Mutations in a minibinder directed at a Bacillales universal stress protein

The starting design was a 63-residue minibinder modelled against a universal stress protein from Bacillales, with one strand running along the edge of the target's β-sheet. All structures and binding effects described here were predicted by computation, and none was measured.

Target sequence: MLNMFSKIVVPYDNSELSKKALDTAITLAKQDNSIKLDVITVVNSNYTAYHYGVYAIDPIRKTQLEEANKMLKDVEQELSELPNQTNTHLIEGSPSASIIDFINETQADLVVMGSRGLSGLKEVFLGSVSHYVVQKSPCPVFIVK

Starting design: QKYDLRNKGRLAVIPTTDHKLILYDVDEGRIWKIIPLPEDATEEQVVNKFIEGVIAFLEYKAQ

Here is the predicted structure of the unmutated complex.
């Protein structure tokens, strides 16, 4: 298989669809060891920004960050047997915008993501995050179901 | 790689429940092509059909 991708981004929130997206991206990465794989998790910063400065550190924000870090460490272990360069990233911010910013900053050339996240309804074809990414991504988007 | 994945038009690839891949042209707001998948397609078969679709779309946009 000729190498057509150089950097794949996988938005990940531990949902069944994001796990499927990760599996699909791993399948792509196995076709060429030079493909780089970046897995990103976005924690919503709007709630965090509201509490900053009044309460020093919000216990809810701290728990969310700790859970996200633990989740990404599990992903790192899963990816450790790949010969590819792999990275995990924790980002605080608006999920939709943060994903697009990351794609632009890293010059990724493929996004693989679920049609919905943890809170998405099965009856909706695309959740709000995946719909936004489809509309704004500068590179191809592969949706998994 | 000879393909410019970031500047030749925006593509979304969306699987259906009836074993197809929809290749959606985001800039034109329409379905460009529908690629059938085998009923029991493996993950590798799906990935390969996806790659074929992306290549075809990029070649179409380059014209």
């Amino acid at each position: 298989m000729l190498n057509m991708f150089s950097k794949i981004v996988v938005p990940y929130d531990n949902s069944e669809l994001s796990k499927k997206a990760l599996d699909t991206a791993i399948t792509l990465a196995k076709q060429d060891n030079s493909i780089k794989l970046d897995v990103i998790t976005v924690v919503n910063s709007n709630y965090t920004a509201y509490h900053y400065g009044v309460y020093a550190i919000d216990p809810i924000r701290k728990t969310q960050l700790e859970e996200a870090n633990k989740m990404l460490k599990d992903v790192e272990q899963e990816l450790s047997e790949l010969p590819n360069q792999t990275n995990t990233h924790l980002i605080e911010g608006s999920p939709s915008a943060s994903i697009i910013d990351f794609i632009n900053e890293t010059q990724a050339d493929l996004v693989v993501m679920g049609s919905r996240g943890l809170s998405g309804l099965k009856e909706v074809f695309l959740g709000s995050v995946s719909h936004y990414v489809v509309q704004k991504s500068p590179c191809p988007v592969f949706i998994v179901k | 790689q000879k393909y410019d994945l970031r500047n030749k038009g925006r593509l979304a690839v969306i699987p259906t429940t009836d074993h197809k891949l929809i290749l959606y042209d985001v800039d034109e707001g329409r379905i460009w092509k529908i690629i059938p998948l085998p009923e029991d397609a493996t993950e590798e078969q799906v990935v390969n059909k996806f790659i074929e679709g992306v290549i075809a779309f990029l070649e179409y946009k380059a014209q």

In the binder's first strand, L11 and V13 formed backbone hydrogen bonds with the target strand bearing V141 and I143. The binder's helix lay across target T24, T27 and L28 and reached M4 and F5, while its N-terminal loop approached target Q107, D109 and P140.

(1) The mutant E44Y/F50I came out far behind the starting design in the prediction and was dropped. In the helix, F50 had nestled among target F5, L28, L110 and F142, whereas isoleucine reached only F142. Binder position 44 stayed peripheral. A β-branched side chain may fit poorly at position 50, but the two mutations were not separated.

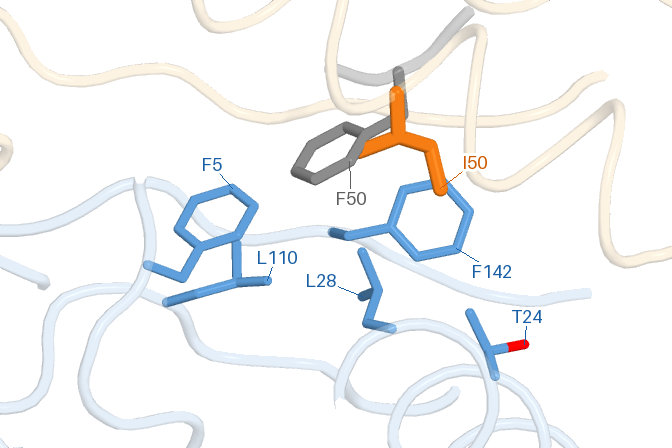
F50I near target F5, L28, L110 and F142, with the old side chain in gray, the new one in orange and target residues in blue. Only one of the repeated predictions is pictured each time, with dashes for its possible hydrogen bonds; the description keeps to bonds found in a majority of the models.

(2) E43L was predicted to boost binding and gave the best design so far. This helix position lost its hydrogen bond to target T24, but leucine still rested against T24 and T27 and also met D23. A nonpolar side chain probably suited the threonine methyl groups and avoided placing negative charge near the aspartate.

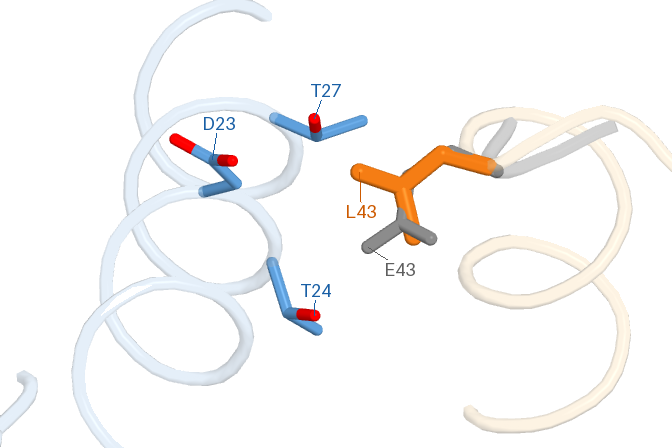
E43L beside target D23, T24 and T27.

(3) P15R/F50M came out ahead in the prediction, and both mutations were kept. Proline in the first strand had simply leaned on target I143; arginine made backbone hydrogen bonds with I143 and K145 and touched F142. Proline lacks an amide hydrogen, so its replacement plausibly extended the strand pairing. Binder M50 retained target F5, L28 and F142 but not L110, and its share of the gain was unknown.

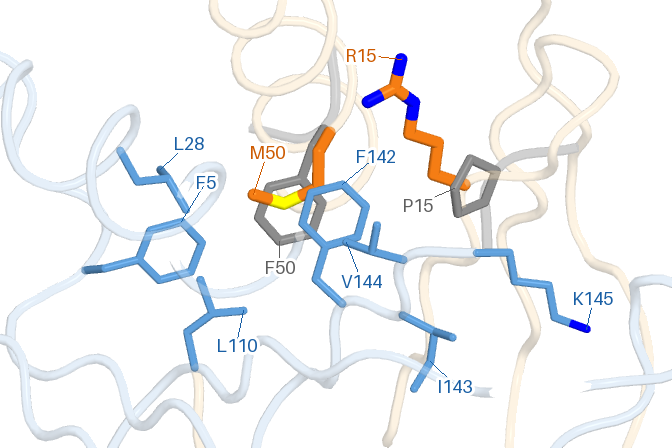
P15R/F50M with target F5, L28, L110 and F142 to K145.

(4) R6D/L21K was expected to be a far weaker binder than the best design so far. Loop residue R6 had hydrogen-bonded to target N104 and the A108 backbone, and L21, in the second strand, had covered target F142. The mutant could not be placed reliably, so its contacts were unknown. An acid near target D109 or a charge against F142 could have been responsible.

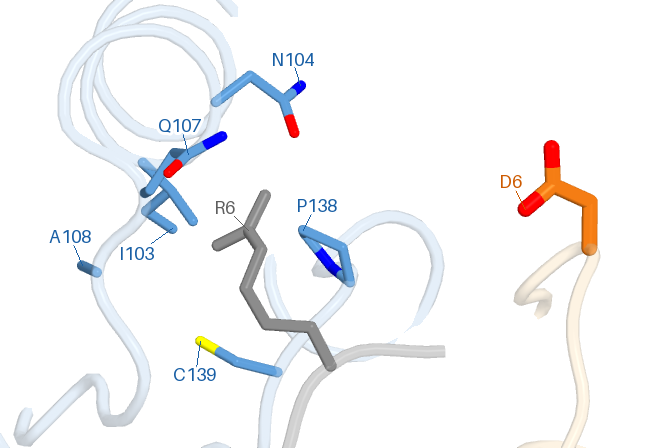
R6D, with the mutant superimposed on the earlier design's pose, near target N104, Q107, A108 and P138.

(5) V13Y/R15V/I55K was predicted to diminish binding greatly. Y13 in the strand and K55 in the helix kept their predecessors' partners, but V15 lost the backbone bond to target K145. Binder T17 and L21 also parted from target K145 and F142, respectively. The end of the strand may have loosened, although no single mutation could be blamed.

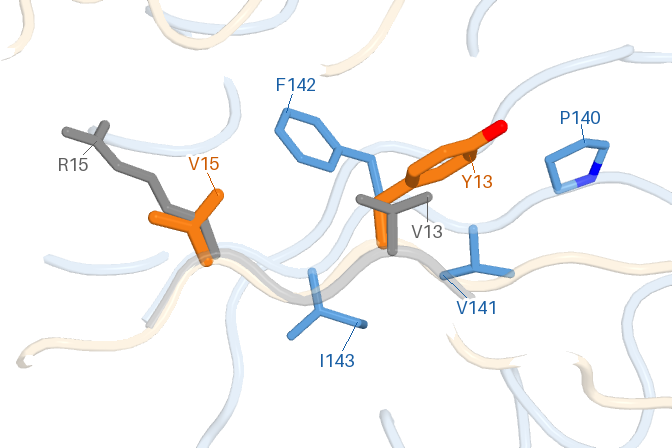
V13Y/R15V beside target P140 to I143.

(6) Q1I/T16S/L58I left predicted binding about the same and was not kept. Binder position 1 had no stable partner before or after, and position 58 still only grazed target M4. At the strand's end, T16 had touched target E123, whereas serine merely brushed K145, suggesting that the E123 contact mattered little.

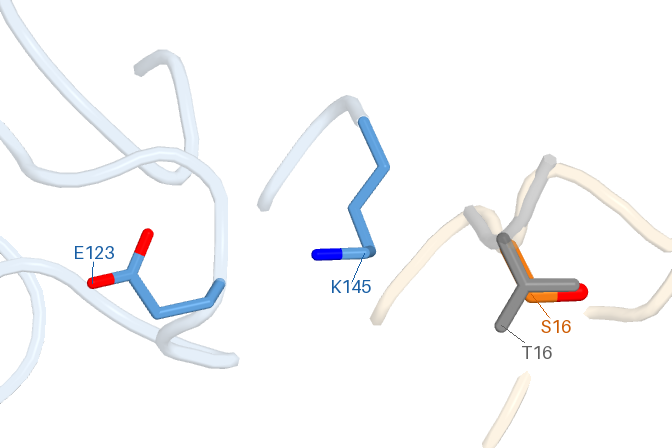
T16S with target E123 and K145.

(7) L5P/R15W/Y24D was expected to be a stronger binder and became the best design so far. W15 preserved the backbone pairing and added target K20 and V144 to its contact with F142, plausibly because the broad indole covered more nonpolar surface. Binder I14 also gained target F125. P5 kept the loop's contacts with target M4, F5, D109 and P140, and binder position 24 stayed out of the interface. The individual contributions were not resolved.

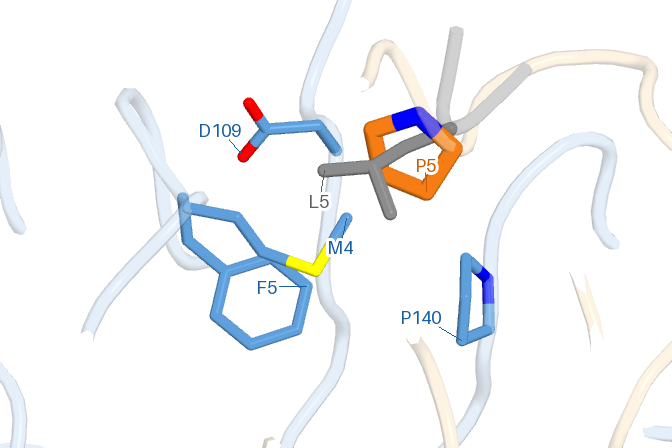
L5P among target M4, F5, D109 and P140.

(8) In the prediction, R10N/V13T/E44Q came out behind. Loop residue R10 had hydrogen-bonded to the backbone of target Q135, while the shorter asparagine only skimmed S137 and P138. T13 stayed paired but brought a polar side chain against target F142, and Q44 settled onto target T27. The lost bond or the added polarity might have explained the decline.

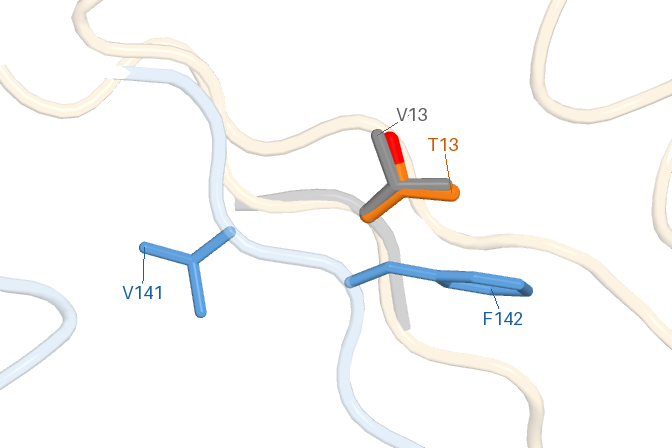
V13T beside target V141 and F142.

(9) W15Q/L43H was predicted to diminish binding. Glutamine gave up the indole's packing against target K20, F142 and V144, and although it hydrogen-bonded to the K145 backbone, it no longer paired there through its own. Histidine made only glancing contact with target D23, T24 and T27. Both sites appeared to lose nonpolar coverage.

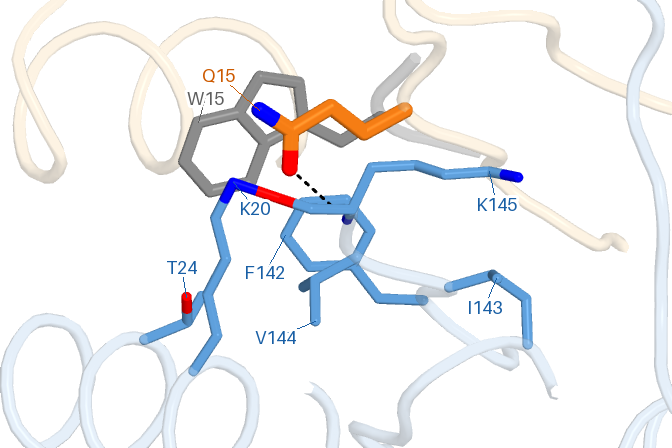
W15Q with target K20, T24 and F142 to K145.

(10) A12W came out behind in the prediction. Alanine in the first strand had touched only target V134, whereas tryptophan also reached F125, L126, V141 and I143. The added contacts did not explain the result; the bulky ring may have strained the fit between the strands.

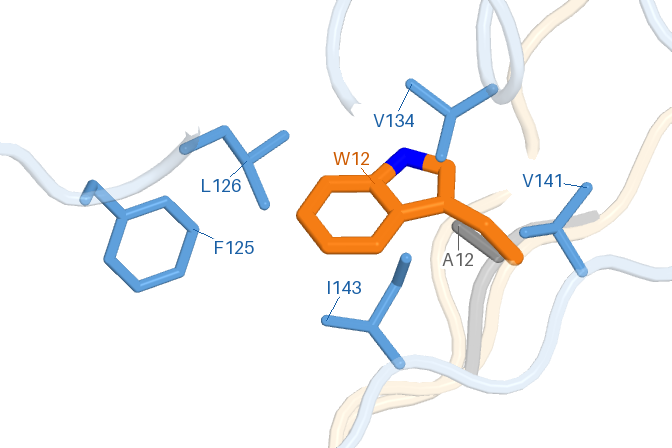
A12W among target F125, L126, V134, V141 and I143.

(11) With L11D, the design was expected to be a much weaker binder. Aspartate lost the backbone pairing with target V141, which passed to binder A12, and binder R10 lost its bond to target Q135. This suggested that the strand had slipped in register, consistent with aspartate's poor tendency to form β-strands.

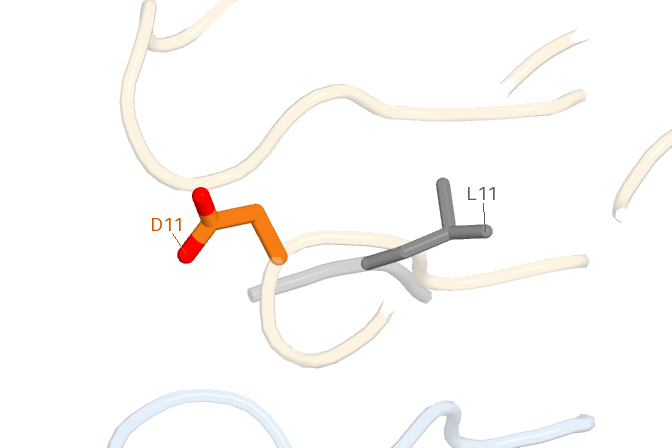
L11D, with no target residue near enough to be drawn.

(12) E44Q/I51H came out about level in the prediction and was not adopted. In the helix, I51 had touched target N3 and L28. Histidine left L28, spread over M1, N3, M4 and F5, and hydrogen-bonded to the L2 and M4 backbone, while binder Q44 met target Q31. New bonds to a possibly flexible terminus may have been worth little.

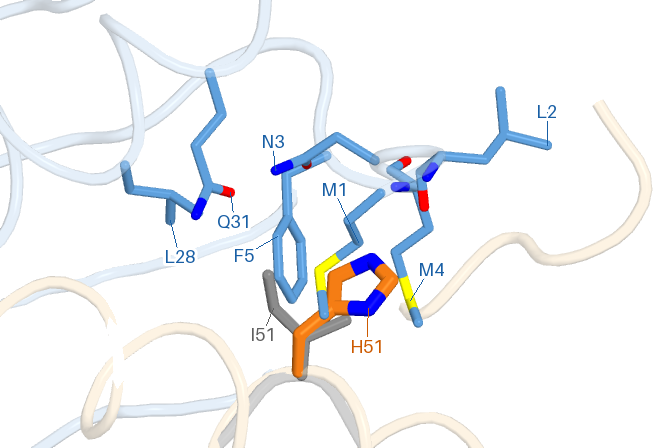
I51H with target M1 to F5, L28 and Q31.

(13) L43F made little difference to predicted binding, so leucine stayed. Phenylalanine covered target D23, T24 and T27 as before and extended to K20. Either hydrophobic side chain seemed sufficient for this patch.

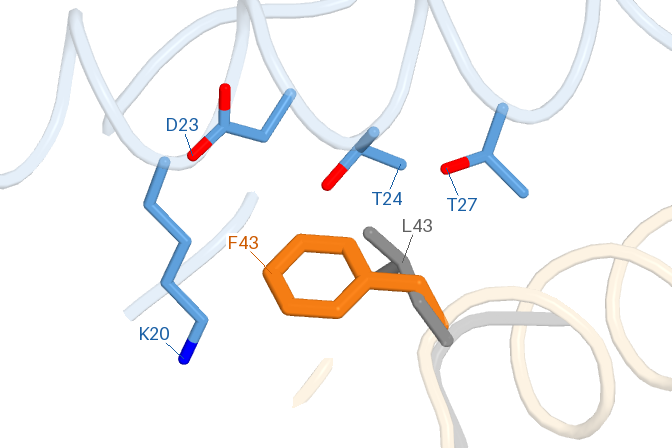
L43F beside target K20, D23, T24 and T27.

(14) W15H/M50L/I51T was expected to bind about as well as the best design so far, which was retained. H15 lost target K20 and V144 but kept F142 and the backbone bonds to I143 and K145. L50 touched only target F142, and T51 shifted to target M4. Isoleucine at position 50 had been similarly confined in mutant 1, so reduced reach alone probably did not explain that earlier loss.

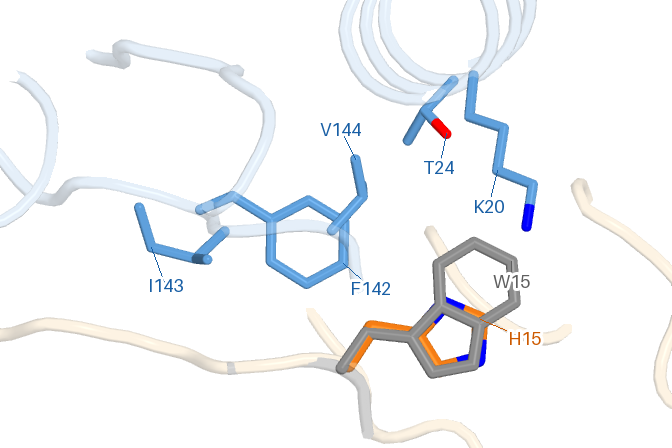
W15H with target K20, T24 and F142 to V144.

(15) P5I/R6E/A12L was predicted to diminish binding. I5 moved from target M4, F5 and D109 toward P138 and C139, and E6 lost arginine's hold on target Q107, A108 and D109. L12 added contact with target I143. Repulsion from D109 and extra bulk at position 12 were both plausible causes, in line with mutants 4 and 10.

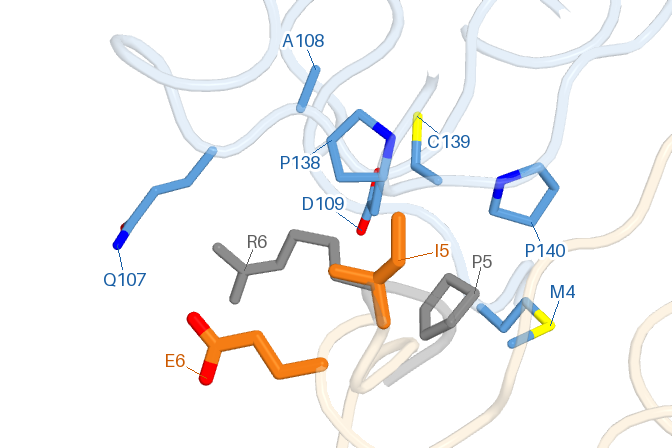
P5I/R6E near target M4, Q107 to D109 and P138 to P140.

(16) For L58K, predicted binding was essentially unchanged, and the mutation was not kept. Lysine lay more closely against target M4 than leucine had, but binder Y3 and P5 lost that residue, and P5 also lost target F5. The changes may have offset each other.

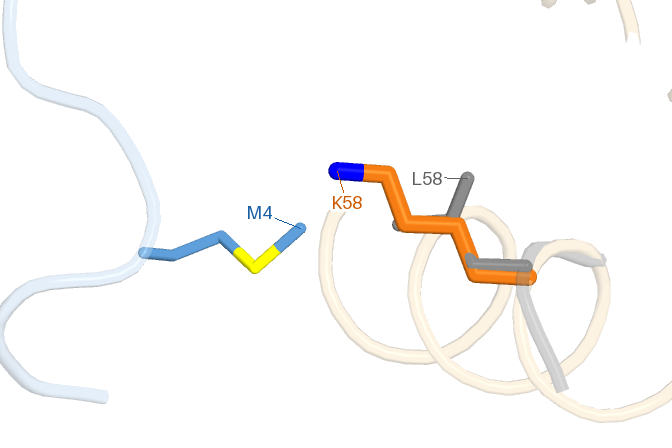
L58K beside target M4.

(17) P5L/I51T came out neither ahead nor behind in the prediction and was not adopted. L5 kept target M4, F5 and D109 but not P140, and T51 exchanged target N3 and L28 for M4 and F5. The target's N-terminal region seemed to accept several packing arrangements.

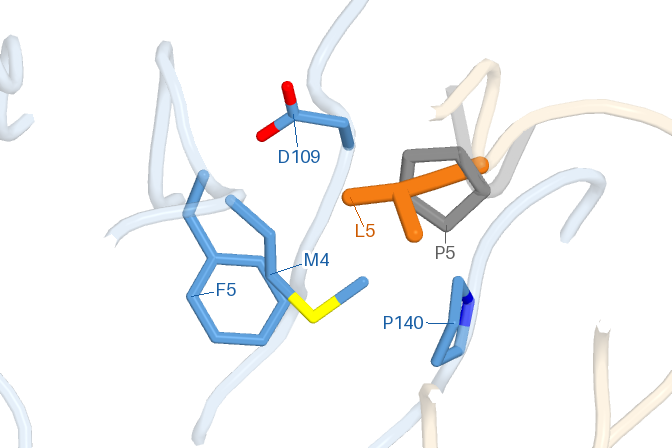
P5L among target M4, F5, D109 and P140.

The best design overall was mutant 7, carrying L5P/P15W/Y24D/E43L/F50M relative to the start. It came out far ahead of the starting design in the prediction, and its interface was modelled with confidence.

Final design: QKYDPRNKGRLAVIWTTDHKLILDDVDEGRIWKIIPLPEDATLEQVVNKMIEGVIAFLEYKAQ

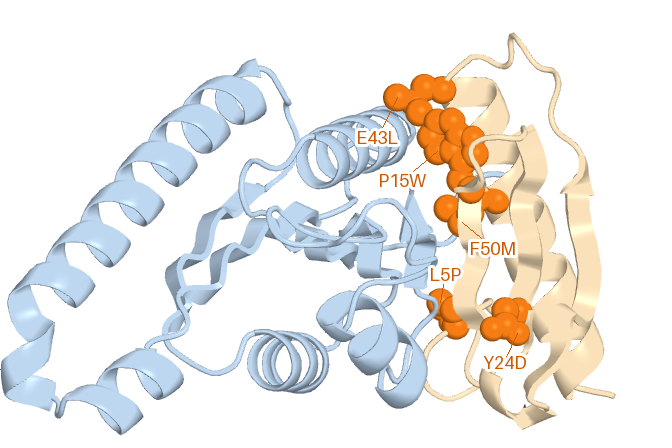
The final complex, with the target in pale blue, the binder in pale orange and side chains that differ from the start as orange spheres.

The predictions favored a binder whose strand paired in register with target V141, I143 and K145. Its preferred residues were leucine at position 11, a small side chain at 12, valine at 13 and, at 15, a residue such as tryptophan that sustained the pairing while covering target F142. Binder L21 and M50 also enclosed that phenylalanine, and position 43 was best served by leucine or phenylalanine. Arginines at 6 and 10 appeared to anchor the loop, although neither was changed alone, whereas positions 1, 16, 51 and 58 tolerated substitution. The clearest things to avoid were aspartate at 11, tryptophan at 12 and glutamate at 43. Combined mutants argued less directly against acids at 6, tyrosine or threonine at 13, lysine at 21, isoleucine at 50 and residues at 15 that shortened the strand pairing.